User: The target is the medium/long-chain acyl-CoA thioesterase YigI from Aquisalimonas sp. 2447.

Target sequence: MALVEEPPFMRNLGTRFVDARPGYCETVLTVTDAHLQQDGYVHAGVQGALADHTSGCAAFTLVAADDIILTAEYKVNLLRPGVGERLRCRATVLRAGRTLMVTEADVLAERDGEERLVARVTATMAVTTAR

Starting minibinder: MEEFEKEFDELLEKVEEVYDKLENGEIVELESPNIKLKAFLIEYNGKKSLFIFLEIQVEGFETKSVIAPAEFLRKFVKRVSEIFGGKVLIQ

The predicted pose of the binder on its target:
């Protein structure tokens, strides 16, 4: 993750940080046709990328300035069809160890002012020092 | 000097003015015409770090945001100023 900006990949997906605090990060993504799978639902890969990014940022708020957060693994449980004009992702750090952090993120689809939980993601983040 | 850099400097001065709130664990939220700022202090492995969530929004441009330790934000603000400064105001 770039220390000062969103990564190019996430920028091309159309994501934006909307909130952060210790151990927490929240992002949004405006849904476009490019995000959709064949049946018109938001592609699972988009939801996974959003949650991975948001989870990494949540972990980033808990480490030192010269530390790097890298994803070791994540699991996506897709719970409902991704339908809406916007996705919102809220991630929290569940456990902050010296070298590993465990995170959990909810992906919500927003439509007509309402939110629906569409995916739940757990992840393990590795903390390392930049060289 | 770019307009956003002056706005940012002024917001940082206000953060310094209320640093005692940060030391007490409070989250400080400040804003100026083009910038929203949220600051919080984190202690990790015996080291304290001031983190800032920064959002720059100007009509006609994409919102730019970042979460970073305060010492790295100068580069972000400068880069955003160069991006916006390289696009002439629509007249």
């Amino acid at each position: 993750m770039a220390l000062v900006e969103e990564p190019p990949f996430m920028r091309n997906l159309g994501t934006r940080f909307v909130d952060a605090r210790p151990g927490y990060c929240e992002t949004v993504l405006t849904v476009t046709d490019a995000h959709l799978q064949q049946d018109g639902y938001v592609h699972a890969g988009v939801q996974g990328a959003l949650a991975d990014h948001t989870s990494g940022c949540a972990a980033f708020t808990l480490v030192a300035a010269d530390d790097i957060i890298l994803t070791a693994e994540y699991k996506v449980n897709l719970l409902r069809p991704g339908v809406g004009e916007r996705l919102r992702c809220r991630a929290t750090v569940l456990r902050a160890g010296r070298t590993l952090m465990v995170t959990e993120a909810d992906v919500l689809a927003e439509r007509d002012g309402e939110e629906r939980l569409v995916a739940r993601v757990t992840a393990t983040m590795a903390v390392t020092t930049a060289r | 000097m770019e307009e956003f850099e002056k706005e940012f400097d002024e917001l940082l001065e206000k953060v310094e003015e209320v640093y005692d709130k940060l030391e007490n664990g409070e989250i400080v939220e400040l804003e100026s015409p083009n910038i929203k700022l949220k600051a919080f202090l984190i202690e990790y492995n015996g080291k304290k770090s001031l983190f800032i969530f920064l959002e720059i929004q100007v009509e006609g441009f994409e919102t730019k945001s970042v979460i970073a330790p305060a010492e790295f934000l100068r580069k972000f603000v400068k880069r955003v100023s160069e991006i916006f400064g390289g696009k002439v105001l629509i007249q």

All structures and binding outcomes here are computed predictions, not measurements. What does the binder substitution I42S do?

Expert: I42, on binder strand 2, rests against target P22 and L62. By the model, the variant is more likely to bind, so it becomes the template for further substitutions. S42 gives up P22, keeps L62 and hydrogen-bonds to the backbone of target V63, which binder F51 now touches too. A small hydroxyl group probably suits this accessible stretch of backbone.

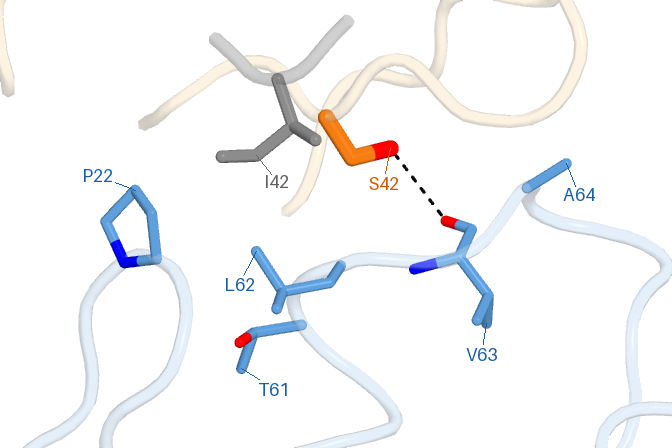
I42S beside target P22, L62 and V63, with the old side chain gray, the new one orange and target residues blue. Throughout, dashed lines are the polar contacts of just the one model drawn; the text follows the consensus of the predictions, so the two can differ.

User: What about F53E?

Expert: F53, on strand 3, lies across target F17, V18 and D19. The model rates this variant far less likely to bind, and the template keeps F53. No reliable pose emerges, but glutamate plausibly removes a broad nonpolar contact while bringing negative charge toward target D19.

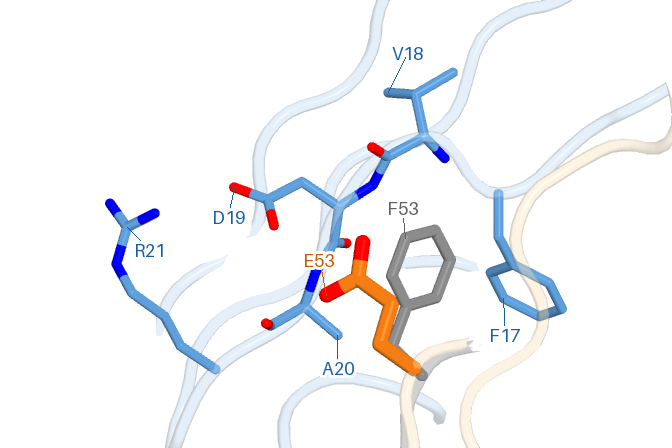
F53E overlaid on the template's pose, near target F17, V18 and D19.

User: How does I67V fare?

Expert: I67, on strand 4, touches target F17, A20 and T61. Binding is predicted to be more likely, and V67 joins the template. Valine holds on to F17 and A20 and trades T61 for target C57. Being one carbon smaller, it may settle more easily into this largely hydrophobic patch.

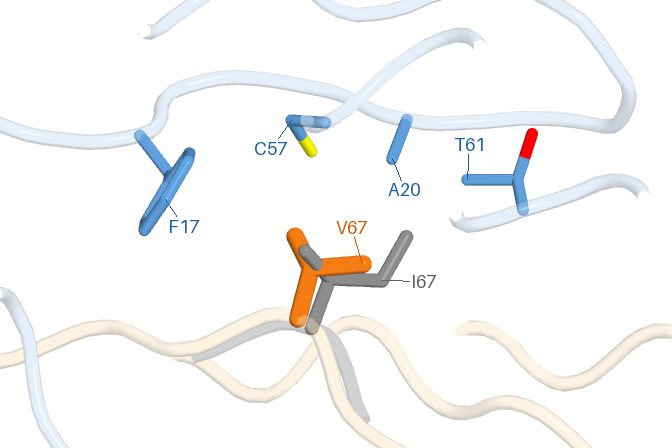
I67V among target F17, A20, C57 and T61.

User: And K47E?

Expert: K47, on strand 3, leans on target A64 and forms a salt bridge with target D66. The variant is much less likely to bind in the model, so K47 stays. Glutamate still reaches A64, but the salt bridge is gone, and repulsion from the acidic loop probably takes its place.

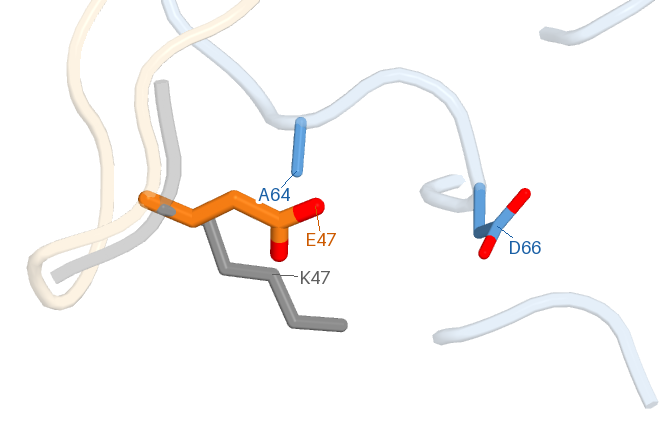
K47E next to target A64 and D66.

User: What happens with F51L?

Expert: F51, on strand 3, contacts target F60, T61 and V63. The model finds this variant more likely to bind, and it becomes the template. L51 keeps only F60 and T61, but binder F53 gains target A20 and binder V67 gains target F60. The smaller side chain seems to let its neighbors move closer.

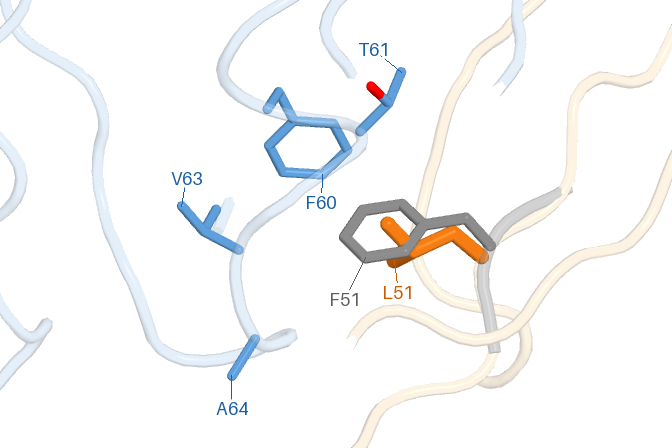
F51L with target F60, T61 and V63.

User: What does L73I do?

Expert: L73, on helix 2, has no consistent contact with the target. The predicted likelihood of binding is about the same, and the template is unchanged. I73 makes no lasting contact either, which probably explains why this conservative swap matters so little.

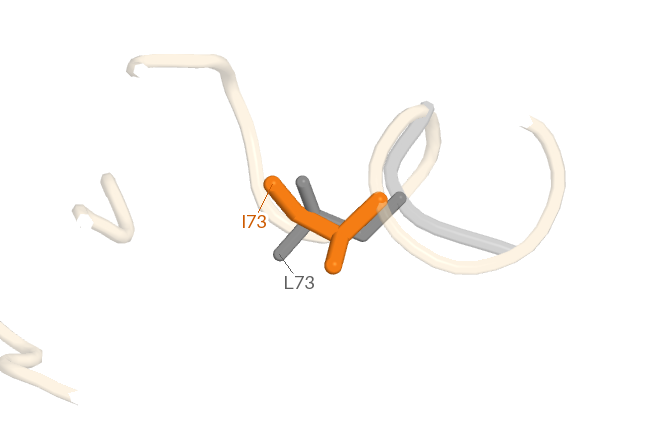
L73I, with no target residue near enough to show.

User: What about K38Y/E43K/F53Y?

Expert: On strand 2, K38 forms a salt bridge with target D19 and E43 grazes target L62, while F53 on strand 3 covers target F17 through A20. By the model, binding becomes far less likely, and none of the three is kept. The variant cannot be placed with confidence. Losing the salt bridge or forcing a hydroxyl into the contact at binder position 53 could be costly, but the effects cannot be separated.

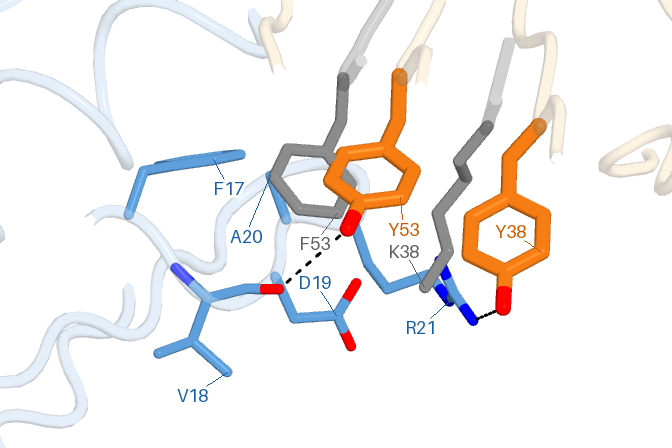
K38Y and F53Y near target F17 through R21.

User: And P69W?

Expert: P69, on strand 4, sits against target F60 and A65. This variant is predicted to be far less likely to bind, so proline stays. W69 finds no stable contact, and the binder shifts. Binder S42 loses its hydrogen bond, and binder S49 and T63 leave target A65 and R16, respectively. Binder K38 gains a bond to the backbone of target A20, and binder V77 meets target M1 and L3. Tryptophan is probably too bulky for the original fit.

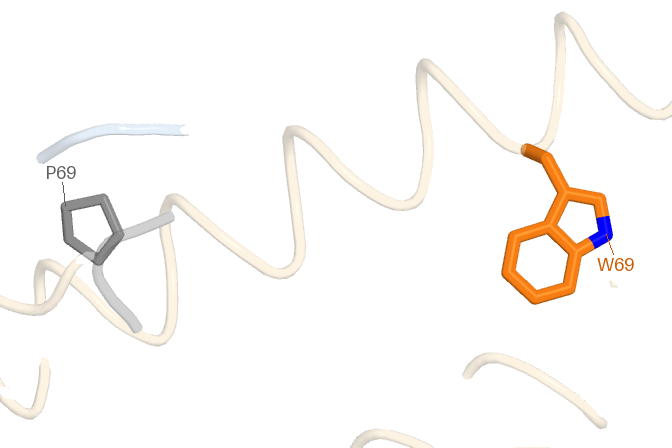
P69W, with the old binder overlaid on the new pose and no target residue close enough to draw.

User: How does L51F/E71P do?

Expert: L51 touches target F60 and T61, and E71, on helix 2, only brushes target A65. The model makes this pair less likely to bind, and the template stands. P71 has no lasting contact. F51 regains target V63, while binder F53 loses target A20 and binder V67 loses target F60. This undoes the packing that came with leucine, though proline may also disturb the helix.

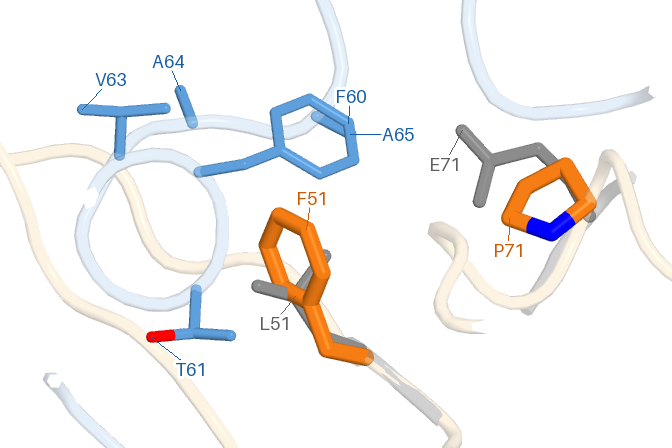
L51F and E71P with target F60, T61, V63 and A65.

User: What about S65D/V67I?

Expert: S65, on strand 4, touches target F17 and hydrogen-bonds to its backbone, while V67 meets target F17, A20, C57 and F60. Predicted binding is much less likely, and neither substitution is kept. Binder D65 preserves serine's contacts, but I67 loses target C57 and binder L51 loses target F60. Isoleucine is already disfavored here, and a charge against F17 may add a penalty, although its share is not isolated.

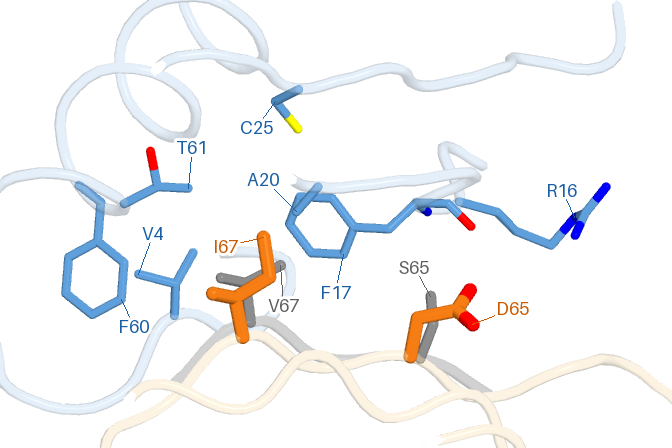
S65D and V67I near target R16, F17, A20 and F60.

User: What does R79E do?

Expert: R79, on helix 2, just reaches target E5. The model sees no real change in the likelihood of binding, so the template keeps R79. E79 puts a negative charge near E5, apparently at little cost, perhaps because water screens such a peripheral pair.

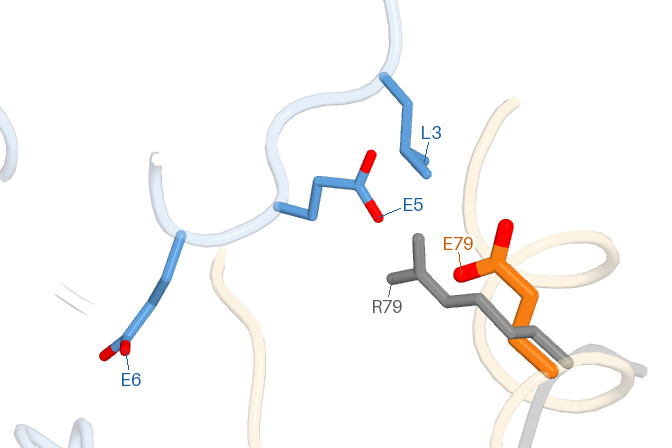
R79E near target L3, E5 and E6.

User: And F40W/Y44H?

Expert: Both lie on strand 2. F40 contacts target R21, P22 and T61. Y44 touches target L62, V63, R98, M101 and V127 and hydrogen-bonds to the backbone of target G97 and R98. The variant is more likely to bind, by the model, and both substitutions enter the template.

W40 adds contact with target A20 and a hydrogen bond to the backbone of T61, which phenylalanine's ring cannot make. H44 releases L62 and M101 but keeps both backbone bonds, and binder N45 now meets R98. The indole's extra bond is a plausible contributor, but neither substitution is tested alone.

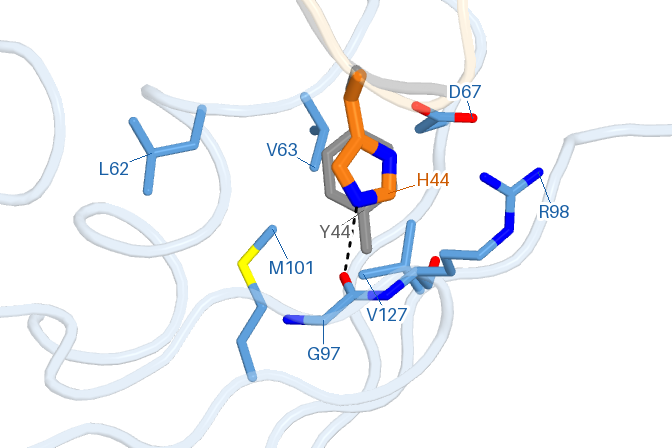
Y44H with target L62, V63, G97, R98, M101 and V127.

User: How does W40L/V67Q fare?

Expert: W40 spans target A20, R21, P22 and T61, bonding to the T61 backbone, and V67 sits among target F17, A20, C57 and F60. The model judges binding far less likely, so the template is retained. No dependable pose is found. Leucine cannot supply tryptophan's hydrogen bond, and glutamine brings a polar amide to a nonpolar patch, so either or both could be responsible.

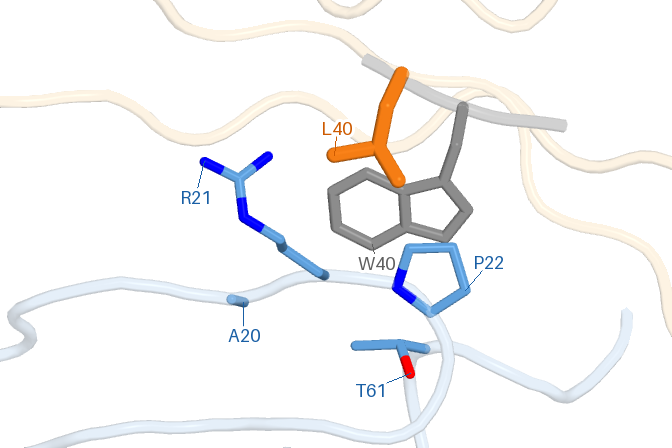
W40L with target A20, R21, P22 and T61.

User: What about S32T/S49T/F72E?

Expert: S32, on strand 1, has no regular target contact. S49, on strand 3, touches target A64 and A65 and bonds to the A65 backbone, and F72, on helix 2, touches target V4. The variant is about as likely to bind as the template in the model, and is not adopted. T32 stays out of contact, T49 does what serine does, and E72 meets target L3. Binder V66 loses target V4, and binder V67 loses target A20. Keeping a hydroxyl at position 49 may help explain the tolerance.

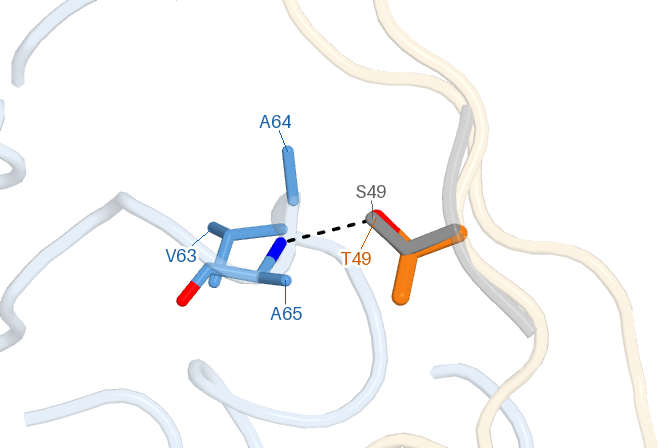
S49T beside target V63, A64 and A65.

User: What does R79E do on the current template?

Expert: R79 still only skims target E5. Once again the predicted chance of binding hardly moves, and the template stays. E79 lies near the like-charged E5, so this pairing seems to carry little weight.

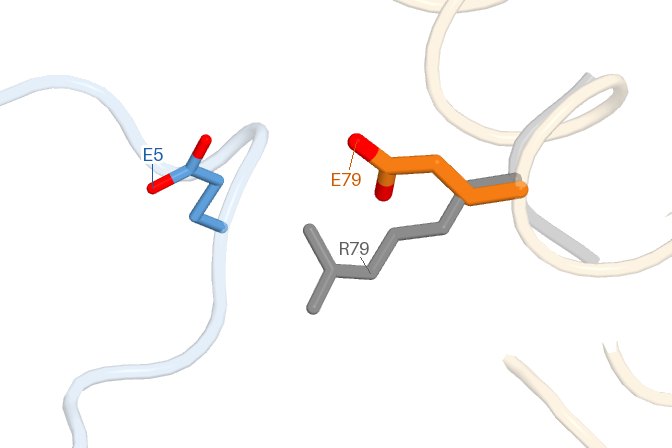
R79E beside target E5.

User: And V66G?

Expert: V66, on strand 4, rests on target V4. By the model, this variant is less likely to bind, so valine stays. G66 makes only glancing contact with target L3, V4 and F17. Binder V67 gains a backbone-to-backbone hydrogen bond with L3 but loses target A20, and binder F72 reaches target A2. Glycine probably costs both packing and strand rigidity.

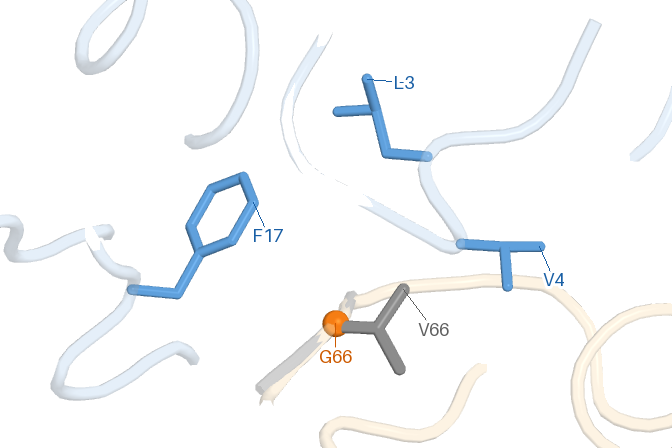
V66G near target L3, V4 and F17.

User: What happens with K47R/L73I/R79E?

Expert: K47 touches target A64 and now pairs with both target D66 and D67. L73 has no stable contact, and R79 grazes target E5. Binding is more likely according to the model, and all three enter the template. R47 keeps lysine's contacts and adds a hydrogen bond to target T129. I73 stays out of contact, and E79 brushes target M1, L3 and V4. Since L73I and R79E each change little alone, arginine, with its additional hydrogen-bond donors, is the likeliest cause.

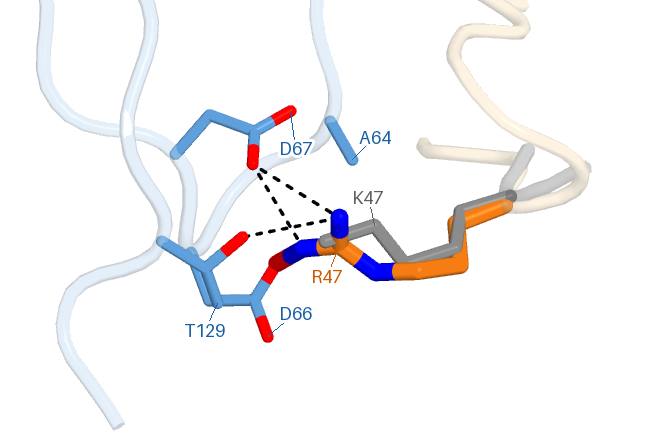
K47R with target A64, D66, D67 and T129.

User: How about E79Q?

Expert: E79 lightly touches target M1, L3 and V4. The model finds the variant about equally likely to bind, and E79 stays. Q79 lies more firmly against L3 and V4, but the position appears largely indifferent to charge.

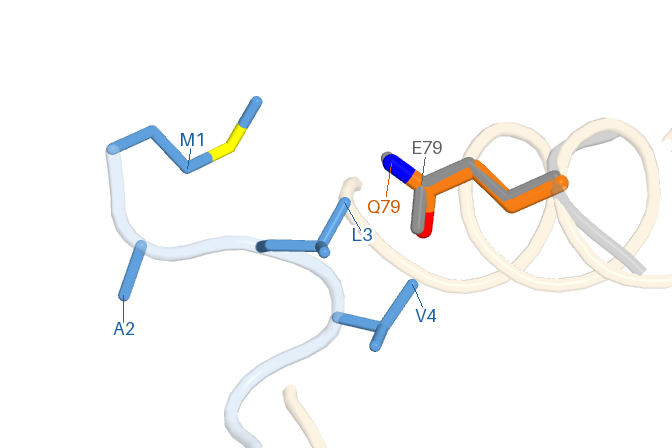
E79Q beside target M1 through V4.

User: Which design is best overall, and what does this target want from a binder?

Expert: The best design carries F40W/I42S/Y44H/K47R/F51L/I67V/L73I/R79E. By the model, it is far more likely to bind than the starting design, and its interface is confidently predicted.

Final sequence: MEEFEKEFDELLEKVEEVYDKLENGEIVELESPNIKLKAWLSEHNGRKSLLIFLEIQVEGFETKSVVAPAEFIRKFVKEVSEIFGGKVLIQ

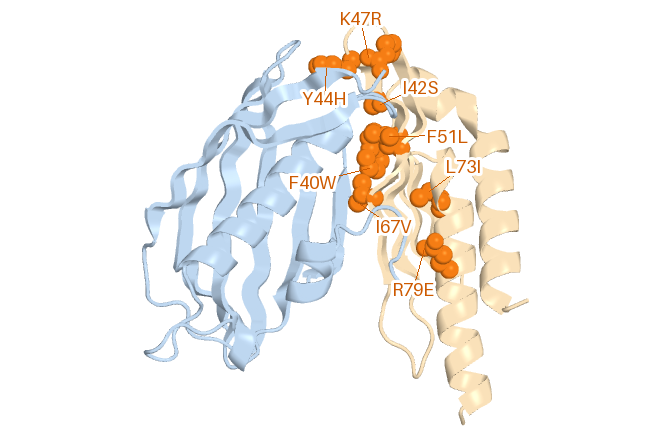
The whole final complex, with the target pale blue, the binder pale orange and side chains that differ from the start as orange spheres.

The predictions favor a binder sheet with a closely fitted nonpolar center. That means phenylalanine at 53 over target F17 through A20, and modest side chains at L51, V67 and P69 around target F60, with V66 probably steadying the strand. Around that center, they favor side chains that hydrogen-bond to the target's backbone, as binder W40, S42, H44, N45, S49 and S65 do. Binder position 47 does best with a positive charge, probably arginine, facing target D66 and D67, while binder K38 and E55 pair with target D19 and R16.

The predictions argue against glutamate at binder positions 47 and 53, extra bulk at 51, 67 and 69, and glycine at 66. Aspartate at 65 and glutamine at 67 are suspect, though seen only in combinations. The substitutions tried at 73 and 79 make little predicted difference on their own.